The starting design was an antibody Fv that sat against a largely helical face of a MarR family transcriptional regulator. Every structure and binding effect described here was computed, and none was measured in a lab.

Target sequence: MTANQPTGPQSGAPAEGPIRDQLRNLTRRQQRFERYLGRQMHVDPAGLAVMDRLVSAGSATPSELARELSTSTAAMTLVIDRLADGGHVSRQPHPSDRRKVLVTPAQQWEEAAFAHVEPLVAGIGEITESMTPEEQATVAAFLERAVAVYDRATKV

Starting design: VH: QVQLVQSGAEVKKPGASVKVSCKASGYYIYNHIINWMRQAPGQGLEWMGWIQPWYGFKKYADKFQGRVTFTLDTSISTAYMELSRLRSDDTAVYYCARDEHKQKASGYWGQGTLVTVSS VL: DVVMTQSPLSLPVTLGQPASISCRSSQSLVDSKGDNLLHWYLQKPGQSPQLLIYKASNRFSGVPDRFSGSGSGTDFTLKISRVEAEDVGVYYCMQNDDYRGTFGQGTKLEIK

Modelled complex:
Amino acid sequence: MTANQPTGPQSGAPAEGPIRDQLRNLTRRQQRFERYLGRQMHVDPAGLAVMDRLVSAGSATPSELARELSTSTAAMTLVIDRLADGGHVSRQPHPSDRRKVLVTPAQQWEEAAFAHVEPLVAGIGEITESMTPEEQATVAAFLERAVAVYDRATKV
Amino acid sequence: QVQLVQSGAEVKKPGASVKVSCKASGYYIYNHIINWMRQAPGQGLEWMGWIQPWYGFKKYADKFQGRVTFTLDTSISTAYMELSRLRSDDTAVYYCARDEHKQKASGYWGQGTLVTVSS
Amino acid sequence: DVVMTQSPLSLPVTLGQPASISCRSSQSLVDSKGDNLLHWYLQKPGQSPQLLIYKASNRFSGVPDRFSGSGSGTDFTLKISRVEAEDVGVYYCMQNDDYRGTFGQGTKLEIK
Repeated sequence: MTANQPTGPQSGAPAEGPIRDQLRNLTRRQQRFERYLGRQMHVDPAGLAVMDRLVSAGSATPSELARELSTSTAAMTLVIDRLADGGHVSRQPHPSDRRKVLVTPAQQWEEAAFAHVEPLVAGIGEITESMTPEEQATVAAFLERAVAVYDRATKV
Repeated sequence: QVQLVQSGAEVKKPGASVKVSCKASGYYIYNHIINWMRQAPGQGLEWMGWIQPWYGFKKYADKFQGRVTFTLDTSISTAYMELSRLRSDDTAVYYCARDEHKQKASGYWGQGTLVTVSS
Repeated sequence: DVVMTQSPLSLPVTLGQPASISCRSSQSLVDSKGDNLLHWYLQKPGQSPQLLIYKASNRFSGVPDRFSGSGSGTDFTLKISRVEAEDVGVYYCMQNDDYRGTFGQGTKLEIK
């Protein structure tokens, strides 16, 4: 009997319809948040992708970043130069090969970015923790299958 | 029921490293910041820093910068604190604690891990 | 760095009487949302710390209503309206404004 929230699709629509609409809405909101974060942190989209990779997976060489983000080493060098000029990263000697350079995120960038991201993380965490284990399992299974569909569509 | 269970007591020599584990149950470890604190014998609590498991953001207290590392193994719901170049004044009970979202305070604590550094 | 100063450091109290603990910070603990990021913890003998009060004045879940917190900015107070035997231990104020933590020195509450 409990109807969807007021802004959702009309009650009585097939479940697949409302789910598909909300998946699209979530994707668009994620893209909007990424643009917001880029503006707040003074990085363009390419720079934000690099910073995201550095924060989540640690320091890396320019060659590793270029490979992982599917761009040329020359293009990656320009992105890293802009990030370094902005104070968002530093280049350090590689610990095991002095000929290599390790790109490392600045701590103050990480702290500032976290302040913007924290409300999102906390809010989603509260939603998931308000759900029963069964509800969480159902949503997780759907999302896993949806990810697999995307991977197949992109030959991943 | 939220629980944080830490690894057992350790005895180390000066110059060594120690890695304390903190296993979370009753919630998804990704969802909450994990703080690390310590308490030397007969002394007050000291904040060491935190890790945000979802994105990997970290903060280390200045005193420990360069000697402490926080890591996470989400596949076993476990956070780790590694402290290197141990000194005798690193002898303490080490605690992990989970921050609460709205409260922004540590609502659940591990039982503590005694690390003794002696020659 | 933010310095947290508690007083008194030792607090002997008669059962059933009120107790009051002061905590002062070297700088304002008000965040951008207007919240005071000052919290109170109790460490009972032989136990891990437990959260009592968050954001200056809010009782954490399961904390008896005889505990209350007040204050803002730089000056904060924890009060126990009627001390019980189970309240013995060390009380810590802790600030975590700007994602950096600092504990006060602790106040040891004992029954006379």

Antibody residues carry H: for the heavy chain or L: for the light chain, and target residues have no prefix. Numbering runs sequentially along each chain.

CDR-H2 laid H:Trp50, H:Trp54, H:Tyr55 and H:Phe57 over a hydrophobic patch that included the target's Val55, Phe114, Val117 and Val121. Around it, H:Lys59 and L:Arg100 formed salt bridges with Glu111, and H:Arg98 paired with Glu129. Each new design was made from the best one so far, called the parent.

The first change was H:His101 to Asn, in CDR-H3, where the histidine rested against Ala122, Gly125 and Glu126. Introduced into the parent, it produced no net change in predicted binding and was not kept. Asparagine touched only Ala122, which suggests that the other contacts added little.

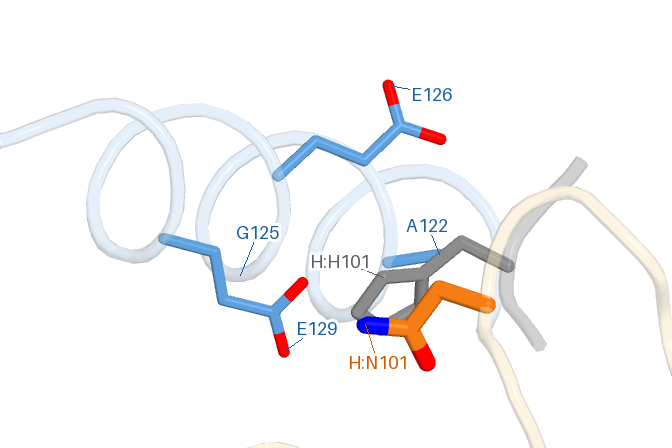
H:His101 to Asn beside Ala122, Gly125, Glu126 and Glu129, with the old side chain in gray, the new one in orange and target residues in blue. In every panel, a dashed line is a polar contact in that particular model; the description keeps to bonds found in a majority of the models.

H:Tyr55 to Asn replaced a CDR-H2 ring that lay on Val117 and Val121. Given this change, the model expected greatly diminished binding, so the tyrosine stayed. The variant could not be placed reliably on the target, but a small polar amide is plausibly a poor partner for valines.

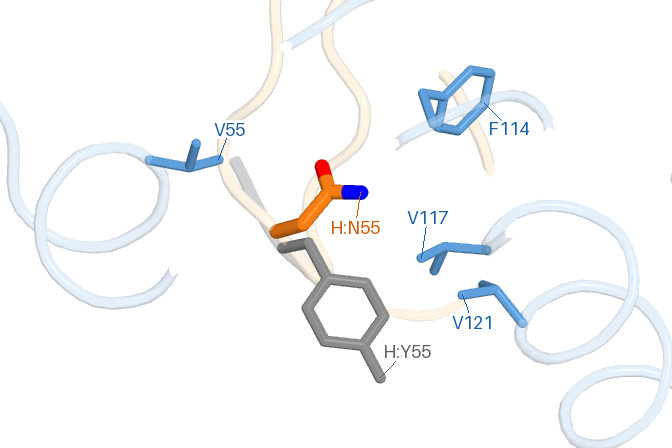
H:Tyr55 to Asn, laid onto the parent's pose, with Val55, Phe114, Val117 and Val121.

H:His101 to Tyr put a larger ring at the position touching Ala122, Gly125 and Glu126. Per the model, it probably did not alter affinity, and the parent stood. Tyrosine met the same residues, apparently gaining nothing from its size.

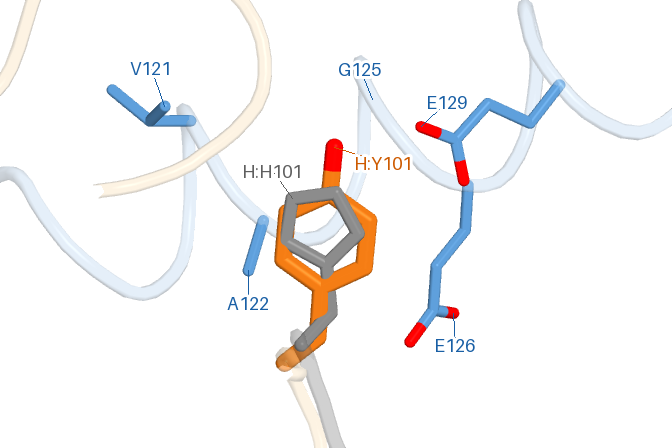
H:His101 to Tyr, with Val121, Ala122, Gly125, Glu126 and Glu129.

In CDR-L3, L:Tyr99 to Phe removed the hydroxyl from a ring lying against Phe114 and Ala115. The variant was predicted to associate about as readily as the parent and was set aside. Phenylalanine preserved those contacts, so the hydroxyl seemed dispensable.

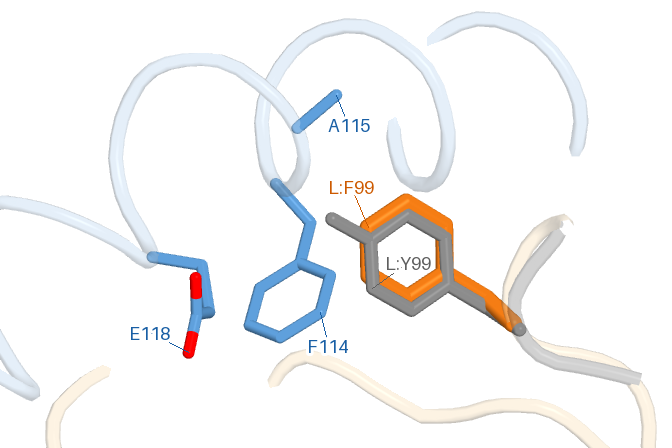
L:Tyr99 to Phe, with Phe114, Ala115 and Glu118.

L:Arg100 to Glu reversed the charge of a residue paired with Glu111. The model judged this a probably neutral change, and it was not adopted. The glutamate made no lasting contact with the target. Perhaps the lost salt bridge mattered little because H:Lys59 also engaged Glu111.

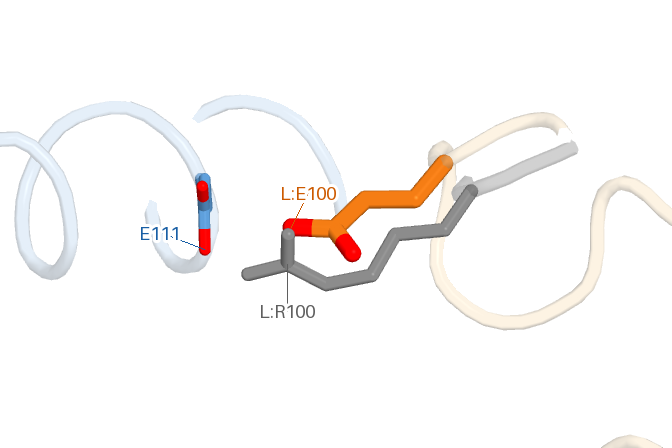
L:Arg100 to Glu, with Glu111.

H:Tyr55 to Leu exchanged the ring on Val117 and Val121 for a branched aliphatic side chain. Predicted binding improved, and this design became the parent. Leucine lay against Val121, and its compact, nonpolar shape may have suited the patch better. The gain came even though H:Asn31 lost contact with Gly125, H:Arg98 with Glu129 and H:His101 with Ala122.

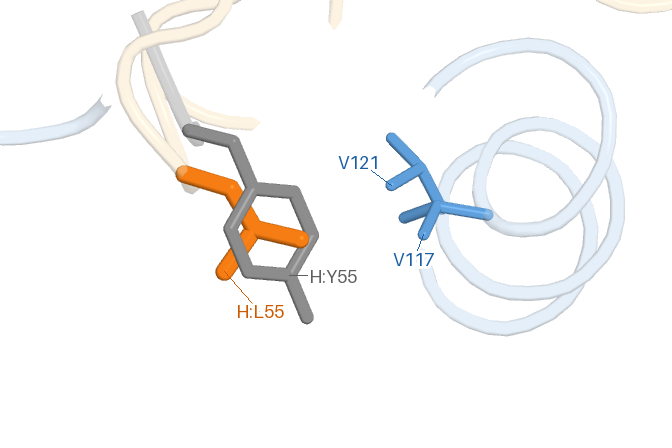
H:Tyr55 to Leu, with Val117 and Val121.

H:Lys104 to Tyr altered a CDR-H3 residue that, in this parent, formed a salt bridge with Glu118. The change produced a loss in predicted binding and was dropped. Tyrosine leaned on Glu118 and hydrogen-bonded to it, while contacts shifted elsewhere, including a new salt bridge from H:Lys102 to Glu126. A neutral hydroxyl was probably a poor substitute for a positive charge beside Glu118.

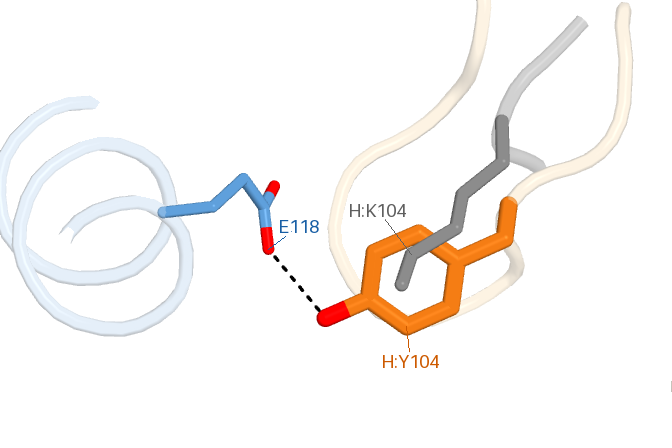
H:Lys104 to Tyr, with Glu118.

H:Lys59 to Arg kept the charge of a CDR-H2 residue that touched Gln107 and formed a salt bridge with Glu111. Given this change, the model expected essentially unaltered binding, so the lysine stayed. Arginine held the bridge and added a hydrogen bond to the Glu111 backbone, and H:Arg98 paired with Glu129 again. Losing the Gln107 contact may have offset these additions.

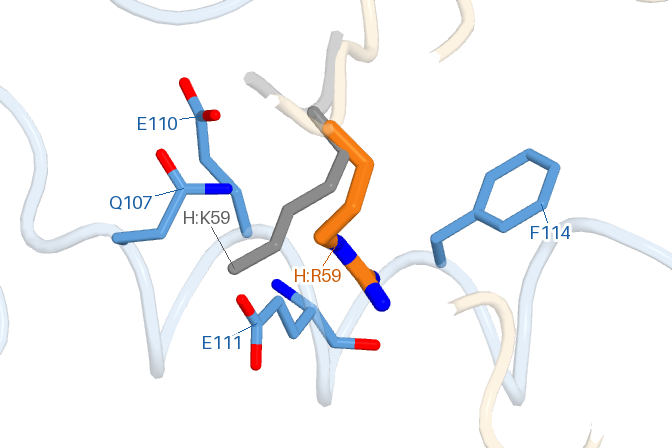
H:Lys59 to Arg, with Gln107, Glu110, Glu111 and Phe114.

H:Phe57 to Met replaced a ring nestled among Val55, Ala113, Phe114 and Val117. Per the model, this probably lowered affinity, and it was not kept. Methionine still touched Phe114 but otherwise lay against Glu110 and Glu111. A flexible chain likely filled the hydrophobic site less well than a broad, rigid ring.

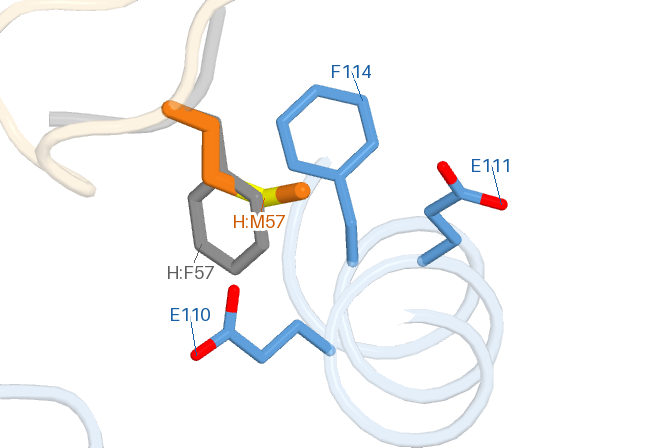
H:Phe57 to Met, with the parent laid onto the new pose beside Glu110, Glu111 and Phe114.

H:Gln52 to Glu put a negative charge on a CDR-H2 side chain touching Phe114 and Val121. The variant was predicted to associate far more readily and became the parent. Glutamate kept the same neighbors. Elsewhere, the H:Lys58 backbone gained a hydrogen bond to Glu110, H:His32 let go of Glu129, and H:Glu100 came near the like-charged Glu129. A small shift in pose may have helped, but these contacts do not readily explain so large a gain.

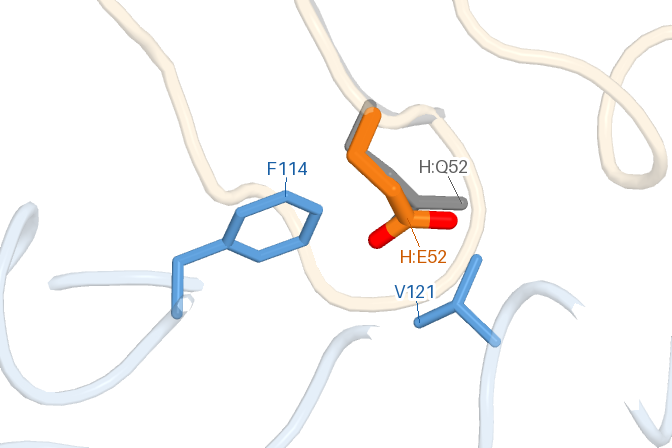
H:Gln52 to Glu, with Phe114 and Val121.

H:His101 to Tyr came up again in this parent, where the histidine touched Gly125 and Glu126. The prediction was a probably neutral change, and histidine remained. Tyrosine also reached Val121, Ala122 and Glu129, with a backbone hydrogen bond to Glu129, and H:His32 regained that residue too. However, H:Glu52 lost its packing against Phe114 and H:Lys59 against Glu111, possibly cancelling any benefit.

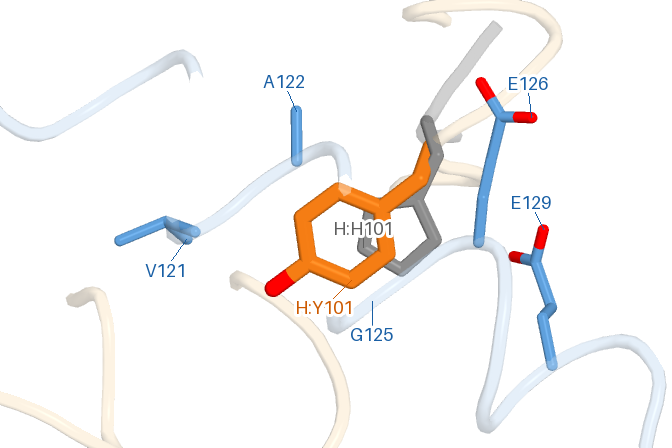
H:His101 to Tyr, with Val121, Ala122, Gly125, Glu126 and Glu129.

H:Asp99 to Glu lengthened a CDR-H3 side chain that had no consistent contact with the target. Predicted binding held steady, and the parent was retained. Glutamate did not engage the target either, which probably explains the indifference.

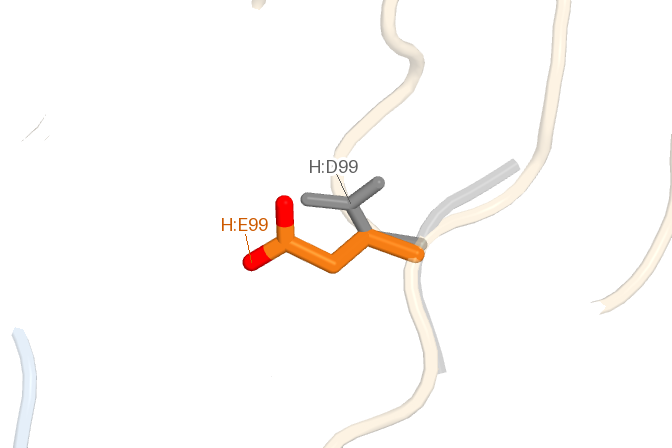
H:Asp99 to Glu, with no target residue near enough to be drawn.

H:Leu55 to Thr changed a residue that by now only grazed Val55, Ser56, Val117 and Val121. Introduced into the parent, it produced a large loss in predicted binding and was discarded. Threonine brushed the same residues, but the hydrogen bond from the H:Lys58 backbone to Glu110 disappeared. Leucine's nonpolar bulk may have helped seat the loop despite its light contacts.

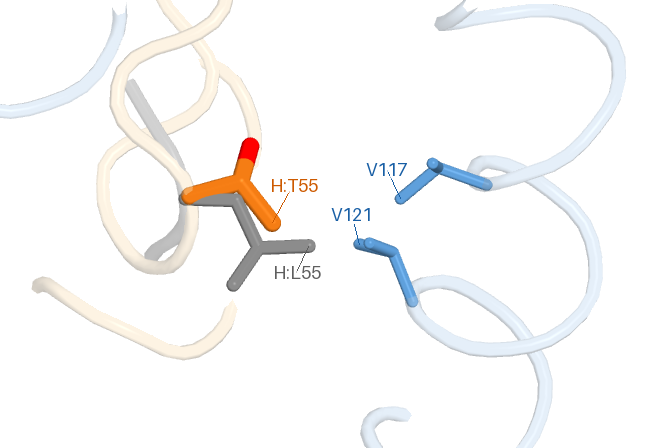
H:Leu55 to Thr, with Val117 and Val121.

H:Lys59 to Arg returned, now alongside H:Glu52, with the lysine lying against Glu111 in a salt bridge. Given this change, the model expected improved binding, and the design became the parent. Arginine again kept the bridge and bonded to the Glu111 backbone, while H:His32 recovered its hydrogen bond and packing with Glu129. This time there was no Gln107 contact to give up, which may be why the same change fared differently.

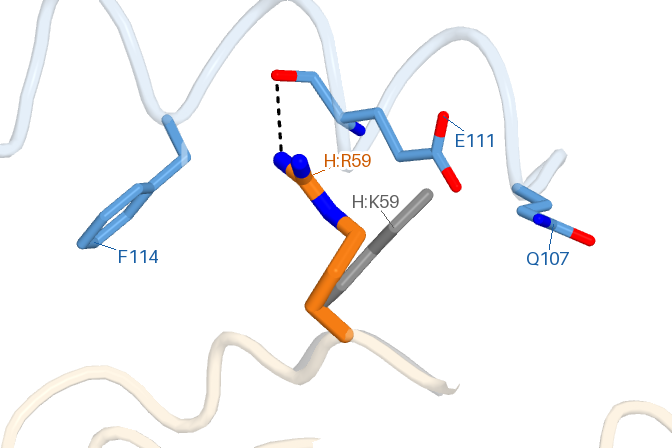
H:Lys59 to Arg, with Gln107, Glu111 and Phe114.

H:Leu55 to Gln placed an amide where leucine skimmed Val55, Ser56, Val117 and Val121. Per the model, it probably lowered affinity, so leucine stayed. Glutamine made only glancing contact with those residues and the target's Asp52. As with asparagine and threonine, polarity seemed ill suited to the valines.

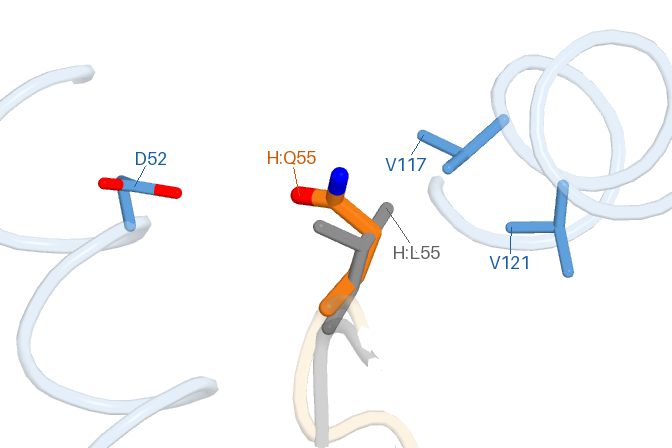
H:Leu55 to Gln, with the target's Asp52, Val117 and Val121.

H:Glu52 to Asp shortened the side chain lying against Phe114 and Val121. The variant was predicted to associate less readily than the parent and was not kept. Aspartate reached only Val121, and the H:Lys58 hydrogen bond to Glu110 and the H:Arg59 salt bridge with Glu111 were both lost. Negative charge was apparently not enough without glutamate's reach.

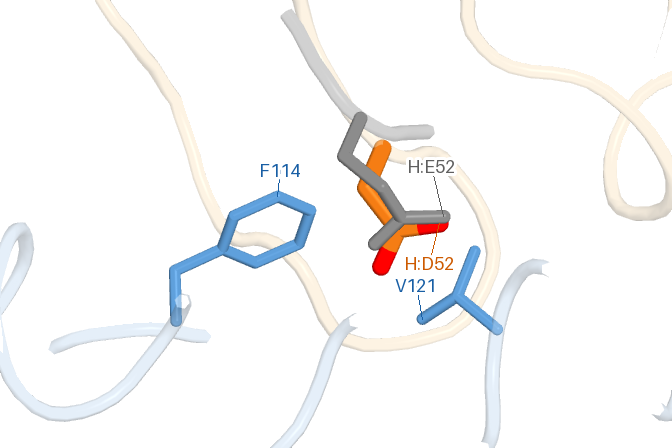
H:Glu52 to Asp, with Phe114 and Val121.

The best design overall combined H:Tyr55 to Leu, H:Gln52 to Glu and H:Lys59 to Arg. It was predicted to bind far better than the start, with a confidently modelled interface.

Final design: VH: QVQLVQSGAEVKKPGASVKVSCKASGYYIYNHIINWMRQAPGQGLEWMGWIEPWLGFKRYADKFQGRVTFTLDTSISTAYMELSRLRSDDTAVYYCARDEHKQKASGYWGQGTLVTVSS VL: DVVMTQSPLSLPVTLGQPASISCRSSQSLVDSKGDNLLHWYLQKPGQSPQLLIYKASNRFSGVPDRFSGSGSGTDFTLKISRVEAEDVGVYYCMQNDDYRGTFGQGTKLEIK

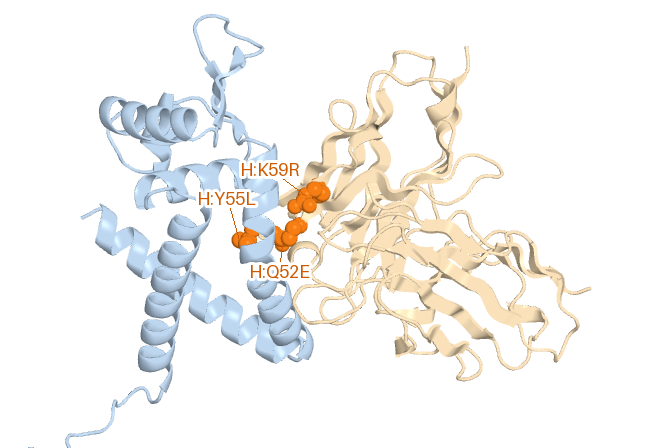
The final complex, with the target in pale blue, the antibody in pale orange and the side chains that differ from the start as orange spheres.

Against this target, the predictions favor a binder anchored by CDR-H2 on the patch around Phe114, Val117 and Val121. They prefer an aromatic ring at H:57, a medium-sized nonpolar side chain at H:55, and both the length and charge of glutamate at H:52. H:Trp50 and H:Trp54 also cover this patch, though neither was varied. At the acidic rim, they favor a positive charge at H:104 facing Glu118 and, once H:Glu52 is present, arginine at H:59 facing Glu111.

H:Asp99, H:His101, L:Tyr99 and L:Arg100 tolerated the changes tried, with no predicted benefit. The changes to avoid, by these predictions, are a polar side chain in place of H:Leu55, methionine for H:Phe57, a shorter acid for H:Glu52 and tyrosine for H:Lys104.